Student: What is the starting design, and how does it sit on its target?

The target, a bacterial DUF1844 domain-containing protein: MEHNDRNDQLFQGLVFQYQQMTMMALGKISRPEGGIQSNLEEASLYIDLLAMIEEKTRGNLSGPLHRFITQTLQDLRLNFVDETQRARAAANGSPDESDAESGDTPQG

The starting design, a 63-residue minibinder: SEIEALRKLLEEVRGQLEYVIRTYRRSVAEGIPPGERLFSEEFVEAGISWFELLKREYEEMKA

Folding the sequences together gives this model.
Amino acid sequence: MEHNDRNDQLFQGLVFQYQQMTMMALGKISRPEGGIQSNLEEASLYIDLLAMIEEKTRGNLSGPLHRFITQTLQDLRLNFVDETQRARAAANGSPDESDAESGDTPQG
Amino acid sequence: SEIEALRKLLEEVRGQLEYVIRTYRRSVAEGIPPGERLFSEEFVEAGISWFELLKREYEEMKA
């Protein structure tokens, strides 16, 4: 019972960290080193790894934790599709969405 | 050192969590429905839980 509480916290932390990593790779949040960069291959890898974790833990999670990782995966997949559509549009016209962010410091 | 590495992780997670909470609170204030927010209430709670675990581990390692 008490070990389950710590493991629940560790599991929540794992899902939290993968969500953050994926969102950074999707260009939705800035990376720790600064700036917004998208890398759809990196994002796809993280989604696949988190999906593998969900599959390997299926049947061994509390109801709330199962819903948490499955909802997180659903949200990340929707964001991935959204960014895939933006990348396809950018390939047609070469618009650079990173120009709209203020990730660069104003230094020469 | 392992204490310094854990401190760095704790500070990184604190920054992530501050961003998550700030973004969540803005979404609530703007009236964005729960299913349309960038971060769910459950995700915020998970981040807090993760940060509290790391903080406890750091304090225990310091002792």

Tutor: It has no reliably predicted placement, so its contacts are unknown. Every structure and outcome here is computed, with nothing measured in an assay. Each design is compared with the baseline, the best design so far.

Student: Weaker or stronger: the binder with Glu57Lys, a charge reversal in its second helix?

Tutor: Neither, as predicted. The placement stays uncertain, and the baseline is unchanged.

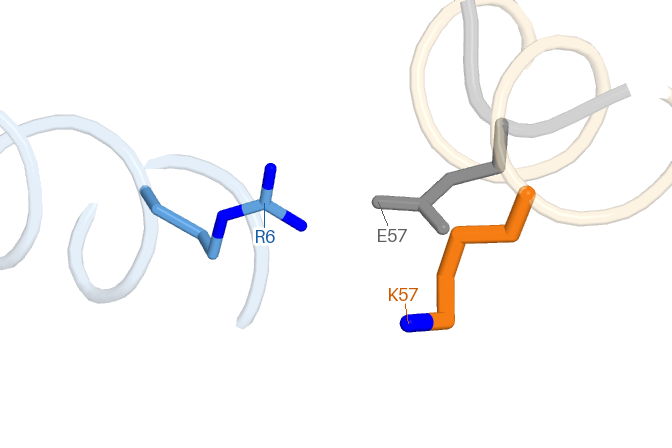
Glu57Lys with target Arg6, showing the old side chain in gray, the new one in orange and the target in blue. Throughout, dashed lines are the polar contacts of just the one model drawn; some don't hold up in repeat predictions, and the text doesn't count them.

Student: Can Leu53Pro, in the same helix, be regarded as beneficial?

Tutor: No, it is predicted to be detrimental. There is still no dependable pose, but proline lacks the amide hydrogen needed for helical hydrogen bonding and may distort the helix.

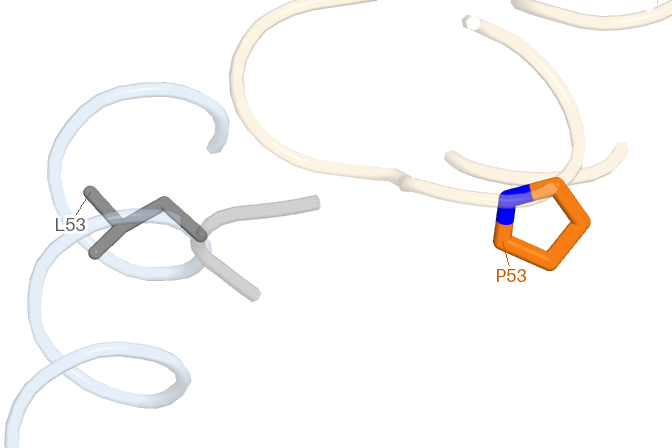
Leu53Pro, with the old binder overlaid on the new pose and no target residue near enough to draw.

Student: Tell me whether Ala46Glu, also in the second helix, affects binding.

Tutor: It seems to: predicted binding weakens. Glutamate adds bulk and charge, and without a settled pose we cannot say which matters.

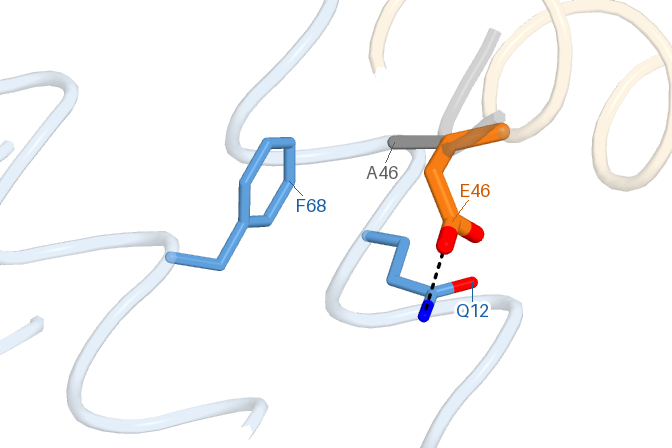
Ala46Glu with target Gln12 and Phe68.

Student: Indicate whether Trp50Gln, one turn along, raises, lowers or preserves binding.

Tutor: It lowers it in the prediction. The pose remains unresolved, though giving up a broad aromatic surface for a flexible polar chain may cost packing.

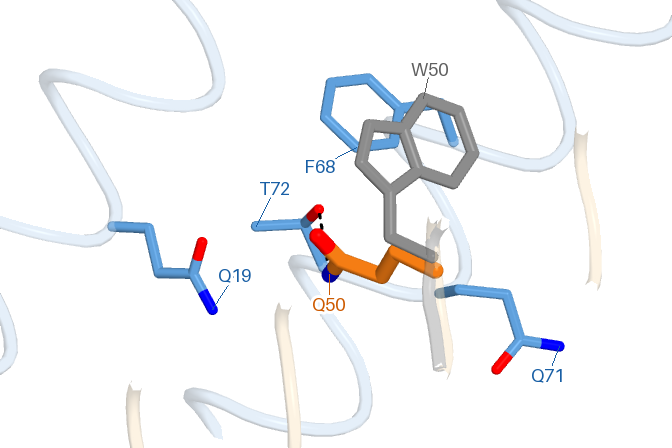
Trp50Gln, with the old binder overlaid on the new pose, and target Gln19, Phe68, Gln71 and Thr72.

Student: How does binding shift, if at all, with Ala46Leu?

Tutor: The prediction shifts downward, again with no trustworthy placement. Charged and hydrophobic replacements both do worse than alanine, which suggests that size matters here.

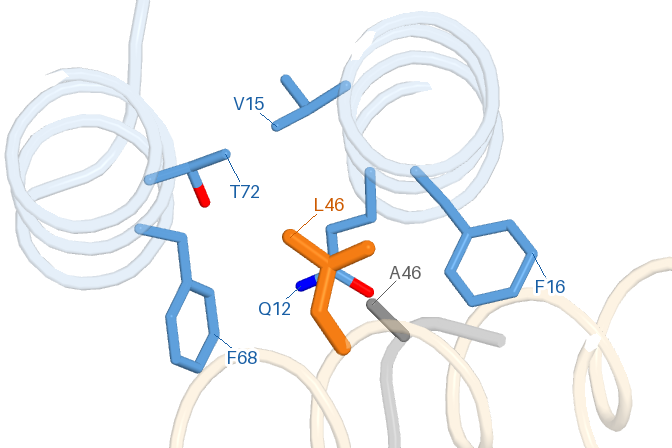
Ala46Leu with target Gln12, Val15, Phe16, Phe68 and Thr72.

Student: Is the binder weaker or stronger with Leu53His?

Tutor: Weaker, by prediction, and still not clearly docked. Histidine is more polar than leucine and, like proline, less favorable in a helix.

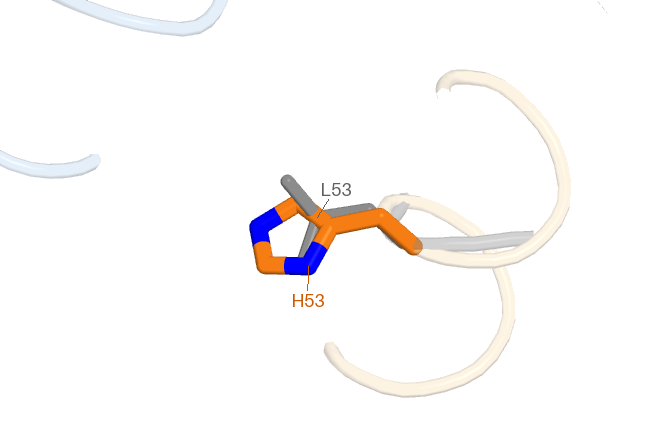
Leu53His, with the old binder overlaid on the new pose and no target residue close enough to show.

Student: Is Glu57Arg beneficial for engaging the target?

Tutor: No, the computed effect is detrimental. With no reliable contacts, it is unclear why arginine costs something when lysine does not.

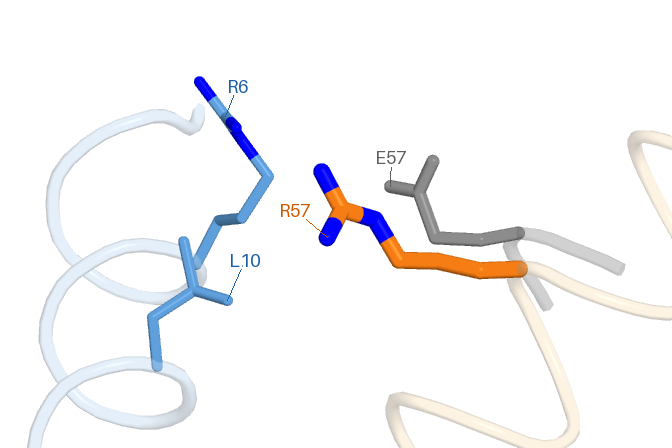
Glu57Arg with target Arg6 and Leu10.

Student: Does Leu38Ile, in the loop between the binder's helices, affect binding?

Tutor: It doesn't appear to in the prediction. Moving the side chain's branch point leaves the placement undetermined. The starting design is still the baseline.

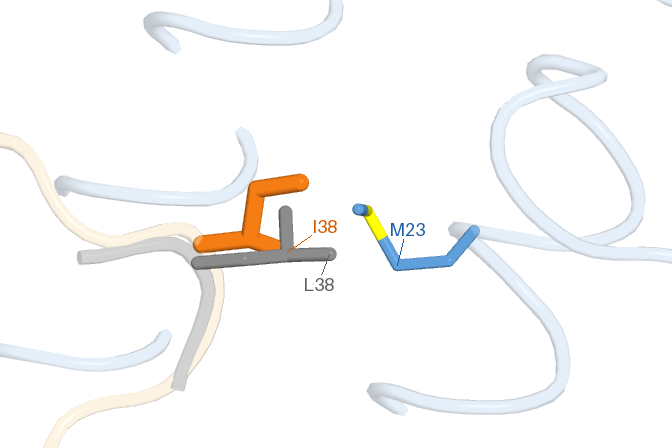
Leu38Ile with target Met23.

Student: Trp50 has no established contacts. Does Trp50Tyr raise, lower or preserve binding?

Tutor: It raises predicted binding greatly and becomes the baseline. The binder now takes a confident pose, with Tyr50 against target Gly13 and Gln17. Glycine has no side chain, so it leaves a shallow patch on the target helix where a ring can lie. Tyrosine plausibly fits where tryptophan is too bulky and glutamine offers too little flat surface.

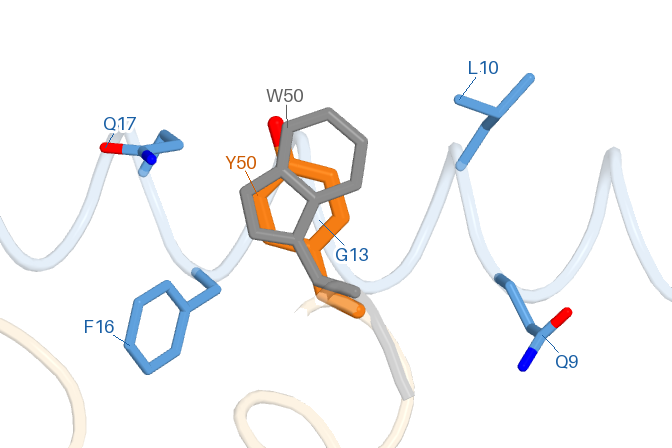
Trp50Tyr with target Gln9, Leu10, Gly13, Phe16 and Gln17.

Student: Leu9, in the binder's first helix, just grazes target Gln17. How does binding shift with Leu9Met?

Tutor: It doesn't shift appreciably in the model. Methionine makes no lasting target contact, so the glancing touch seems dispensable. The baseline keeps leucine.

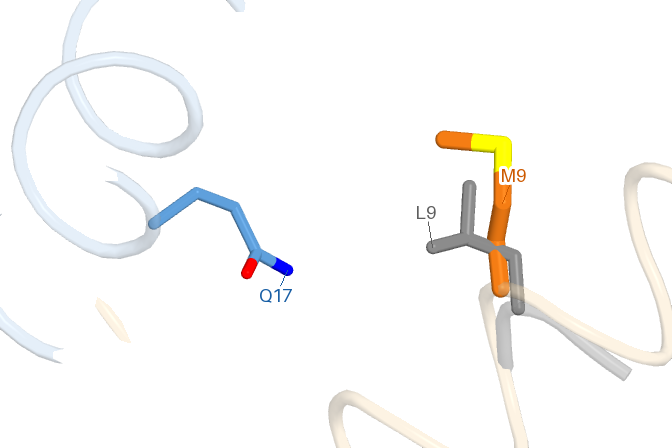
Leu9Met with target Gln17.

Student: In this baseline, binder Glu57 forms a salt bridge with target Arg6. Weaker or stronger with Glu57Tyr?

Tutor: Much weaker, as predicted. Tyrosine only brushes target Arg6 and Leu10, and cannot pair charges with the arginine. Two other hydrogen bonds also disappear: binder Gln16 to target Gln17, and the binder's Ser49 backbone to target Gln9. The salt bridge probably helps hold this pose. Lysine's earlier lack of effect comes from a binder with no settled pose to lose.

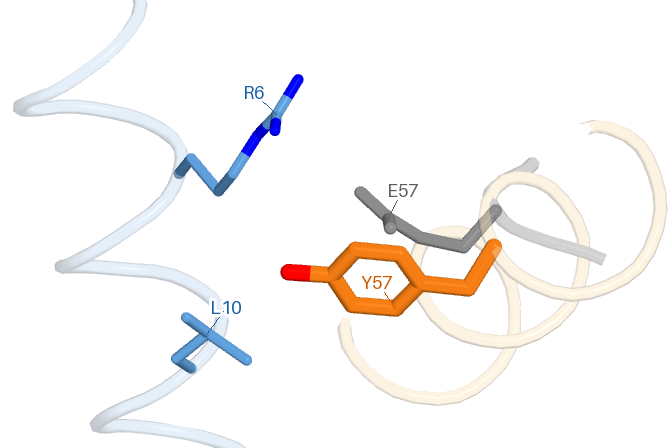
Glu57Tyr with target Arg6 and Leu10.

Student: Binder Ala46 rests against target Phe68. Can Ala46Thr be regarded as beneficial?

Tutor: No, it is predicted to be severely detrimental, and the pose becomes uncertain. A methyl group suits close packing against a ring, whereas threonine's branched, partly polar side chain probably crowds the spot.

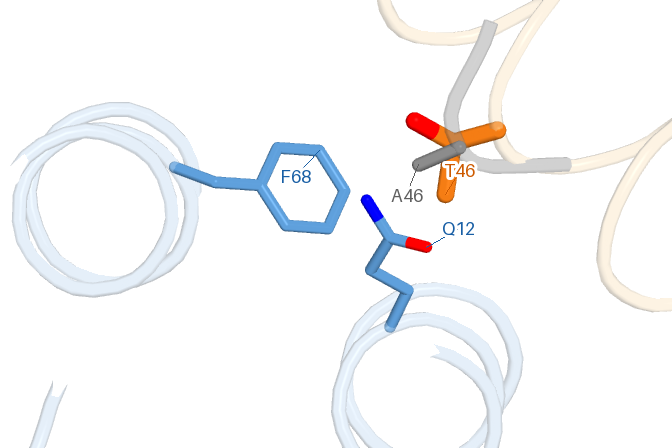
Ala46Thr with target Gln12 and Phe68.

Student: Binder Gln16, in the first helix, hydrogen-bonds to target Gln17 and lies against target Gln20. Tell me whether Gln16Asn affects binding.

Tutor: It seems to: modelled binding weakens sharply, and no dependable placement remains. Asparagine keeps the amide but is one carbon shorter, so it may fail to reach its partner. It is also a poorer helix former.

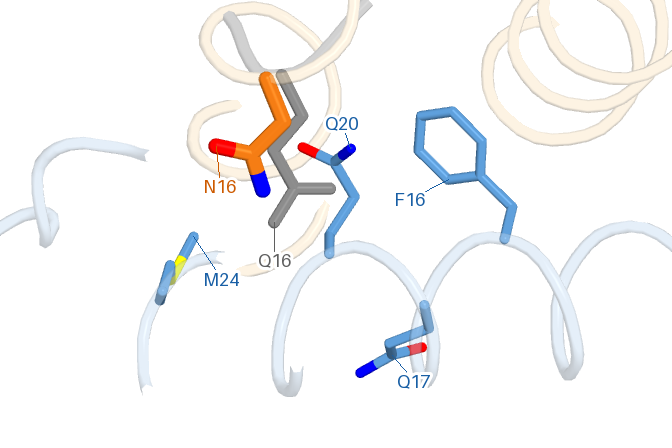
Gln16Asn with target Phe16, Gln17, Gln20 and Met24.

Student: Binder Glu12, a turn earlier, has no persistent target contact. Does Glu12Lys raise, lower or preserve binding?

Tutor: It raises it in the prediction, and Lys12 joins Tyr50 in the baseline. The lysine only skims target Gln17, while Tyr50 stops packing against that residue, so the contacts don't explain the gain. The target is acidic overall, and a more positive binder might suit it, but that is conjecture.

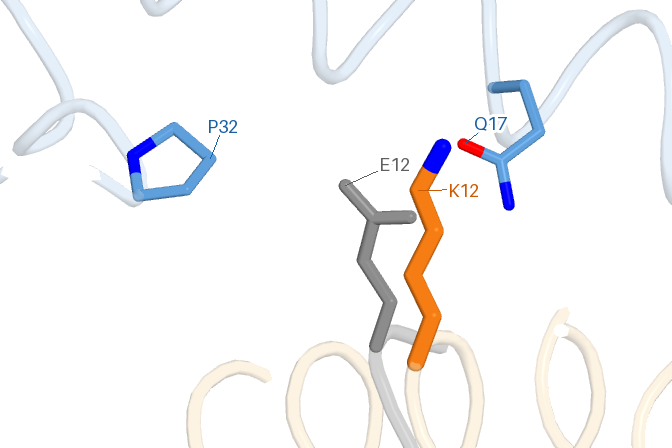
Glu12Lys with target Gln17 and Pro32.

Student: Glu30, in the binder's first helix, also lacks a stable target contact. Could you tell me how binding shifts with Glu30Asp?

Tutor: The prediction stays about level. Aspartate keeps the charge and likewise has no regular partner on the target, so the shortening probably goes unnoticed. The baseline keeps glutamate.

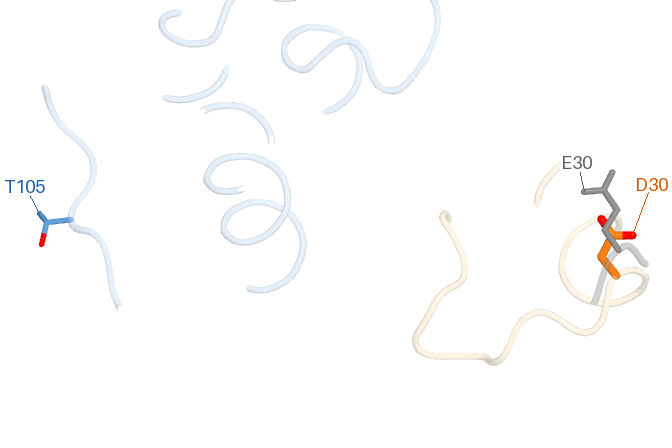
Glu30Asp with target Thr105.

Student: With Lys12 present, binder Ala46 sits against both target Gln12 and Phe68. Weaker or stronger with Ala46Thr on this baseline?

Tutor: Far weaker, the model says. This time threonine touches the same two residues as alanine, so the list of partners doesn't account for the loss. Still, glutamate, leucine and threonine all do worse here, which points to a space with little room beyond a methyl group.

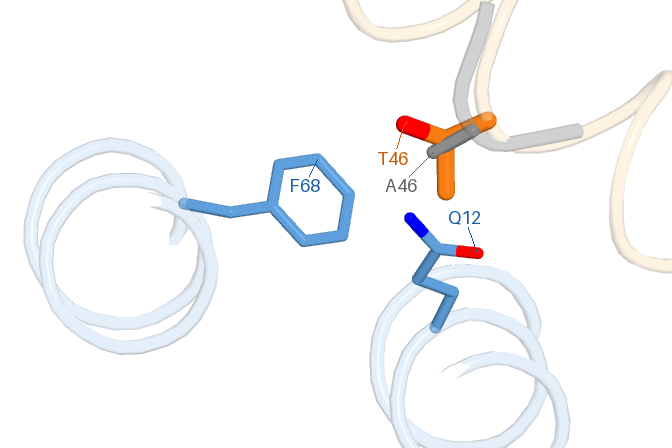
Ala46Thr in the Lys12 binder, with target Gln12 and Phe68.

Student: Binder Leu53 nestles against target Arg6, Gln9 and Leu10. Is Leu53Ile beneficial?

Tutor: No, it is predicted to be highly detrimental, and the binder loses its defined pose. Isoleucine is similarly hydrophobic but branches next to the backbone, which changes its shape and suits a helix less well. Together with proline and histidine, this suggests that the position needs leucine's particular fit.

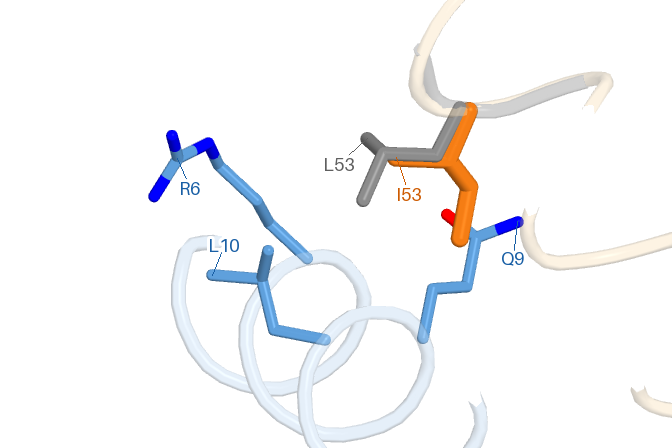
Leu53Ile, with the variant overlaid on the earlier design's pose, and target Arg6, Gln9 and Leu10.

Student: Gly47, in the binder's second helix, makes only marginal contact with target Phe16. Does Gly47Met affect binding?

Tutor: It seems to: computed binding falls steeply. Methionine lies against target Phe68, but with the binder in a different pose. Glycine probably lets the helix approach closely, and a long side chain forces it to sit another way.

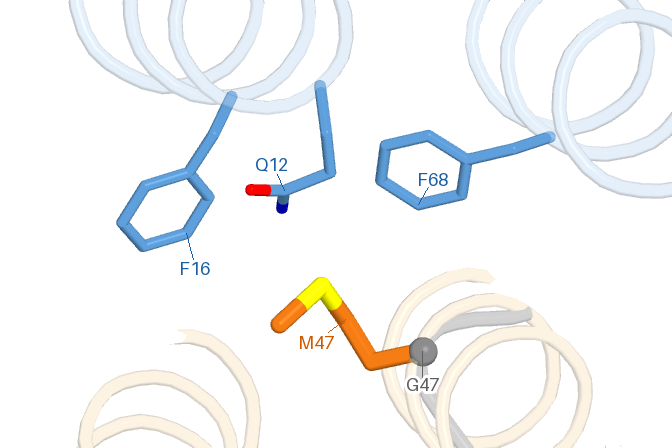
Gly47Met, with the old binder overlaid on the new pose, and target Gln12, Phe16 and Phe68.

Student: Binder Phe43, in the same helix, contacts target Phe16, Gln19 and Phe68. Indicate whether Phe43Leu raises, lowers or preserves binding.

Tutor: It raises predicted binding by a large margin and becomes the baseline. Leucine keeps all three partners, and the backbone of binder Leu38 gains a hydrogen bond to target Gln19. The smaller hydrophobic side chain may fit better beside the two target rings, letting the loop settle within bonding distance.

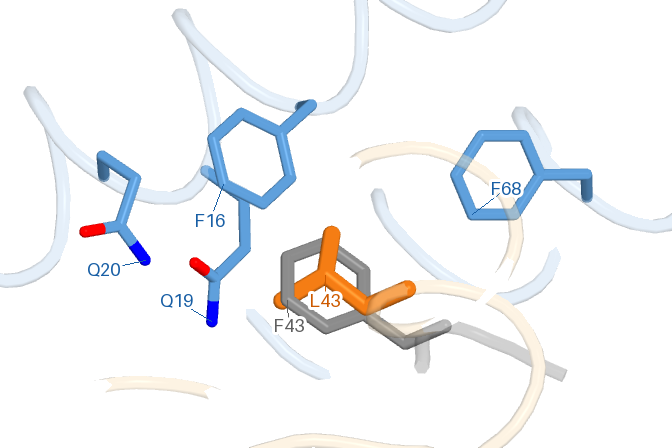
Phe43Leu with target Phe16, Gln19, Gln20 and Phe68.

Student: Which design is best overall?

Tutor: The one with Glu12Lys/Phe43Leu/Trp50Tyr. It has a confident modelled interface and is predicted to bind far better than the starting design.

Its sequence: SEIEALRKLLEKVRGQLEYVIRTYRRSVAEGIPPGERLFSEELVEAGISYFELLKREYEEMKA

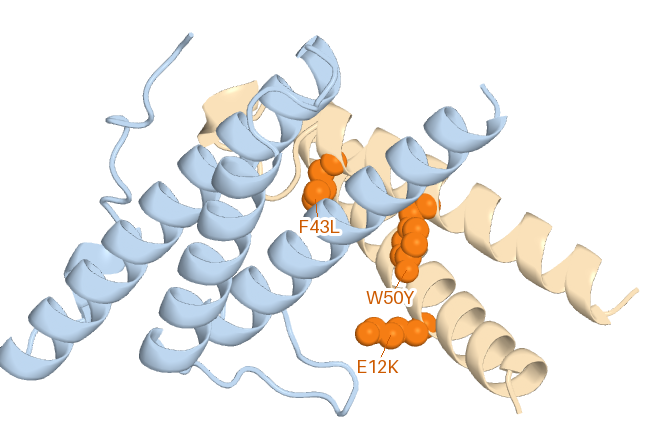
The whole final complex, with the target in pale blue, the binder in pale orange and the side chains that differ from the start as orange spheres.

Student: So what does this target want from a binder?

Tutor: The predictions favor a helix that fits closely along a mostly helical target surface. On the binder's second helix, they favor a medium-sized hydrophobic residue, Leu43, against target Phe16, Gln19 and Phe68, and a tiny Ala46 against target Gln12 and Phe68. Gly47 leaves room, the ring of Tyr50 covers target Gly13, and Leu53 fits against target Arg6, Gln9 and Leu10.

They also favor polar partners around that packing: an acidic Glu57 for target Arg6, and the full length of binder Gln16 for target Gln17. Lysine is preferred to glutamate at binder position 12, for reasons that remain unclear.

Other contacts appear in the final model, though no substitution tests them there. Binder Ser49 hydrogen-bonds to target Gln9 and Gln12, and binder Arg56 to target Gln9. In the binder's loop, Leu38 bonds through its backbone to target Gln19 and touches Met23, while Phe39 meets target Gln19 and Ile29. Binder Tyr19, Val20 and Glu42 rest on target Ile29, Phe16 and Phe68, respectively.

The predictions argue against enlarging binder positions 46 and 47, using the bulkier phenylalanine at 43 or tryptophan at 50, dropping the ring at 50, shortening Gln16, or giving up the salt bridge at 57. Even a conservative swap such as Leu53Ile is disfavored where the packing is close.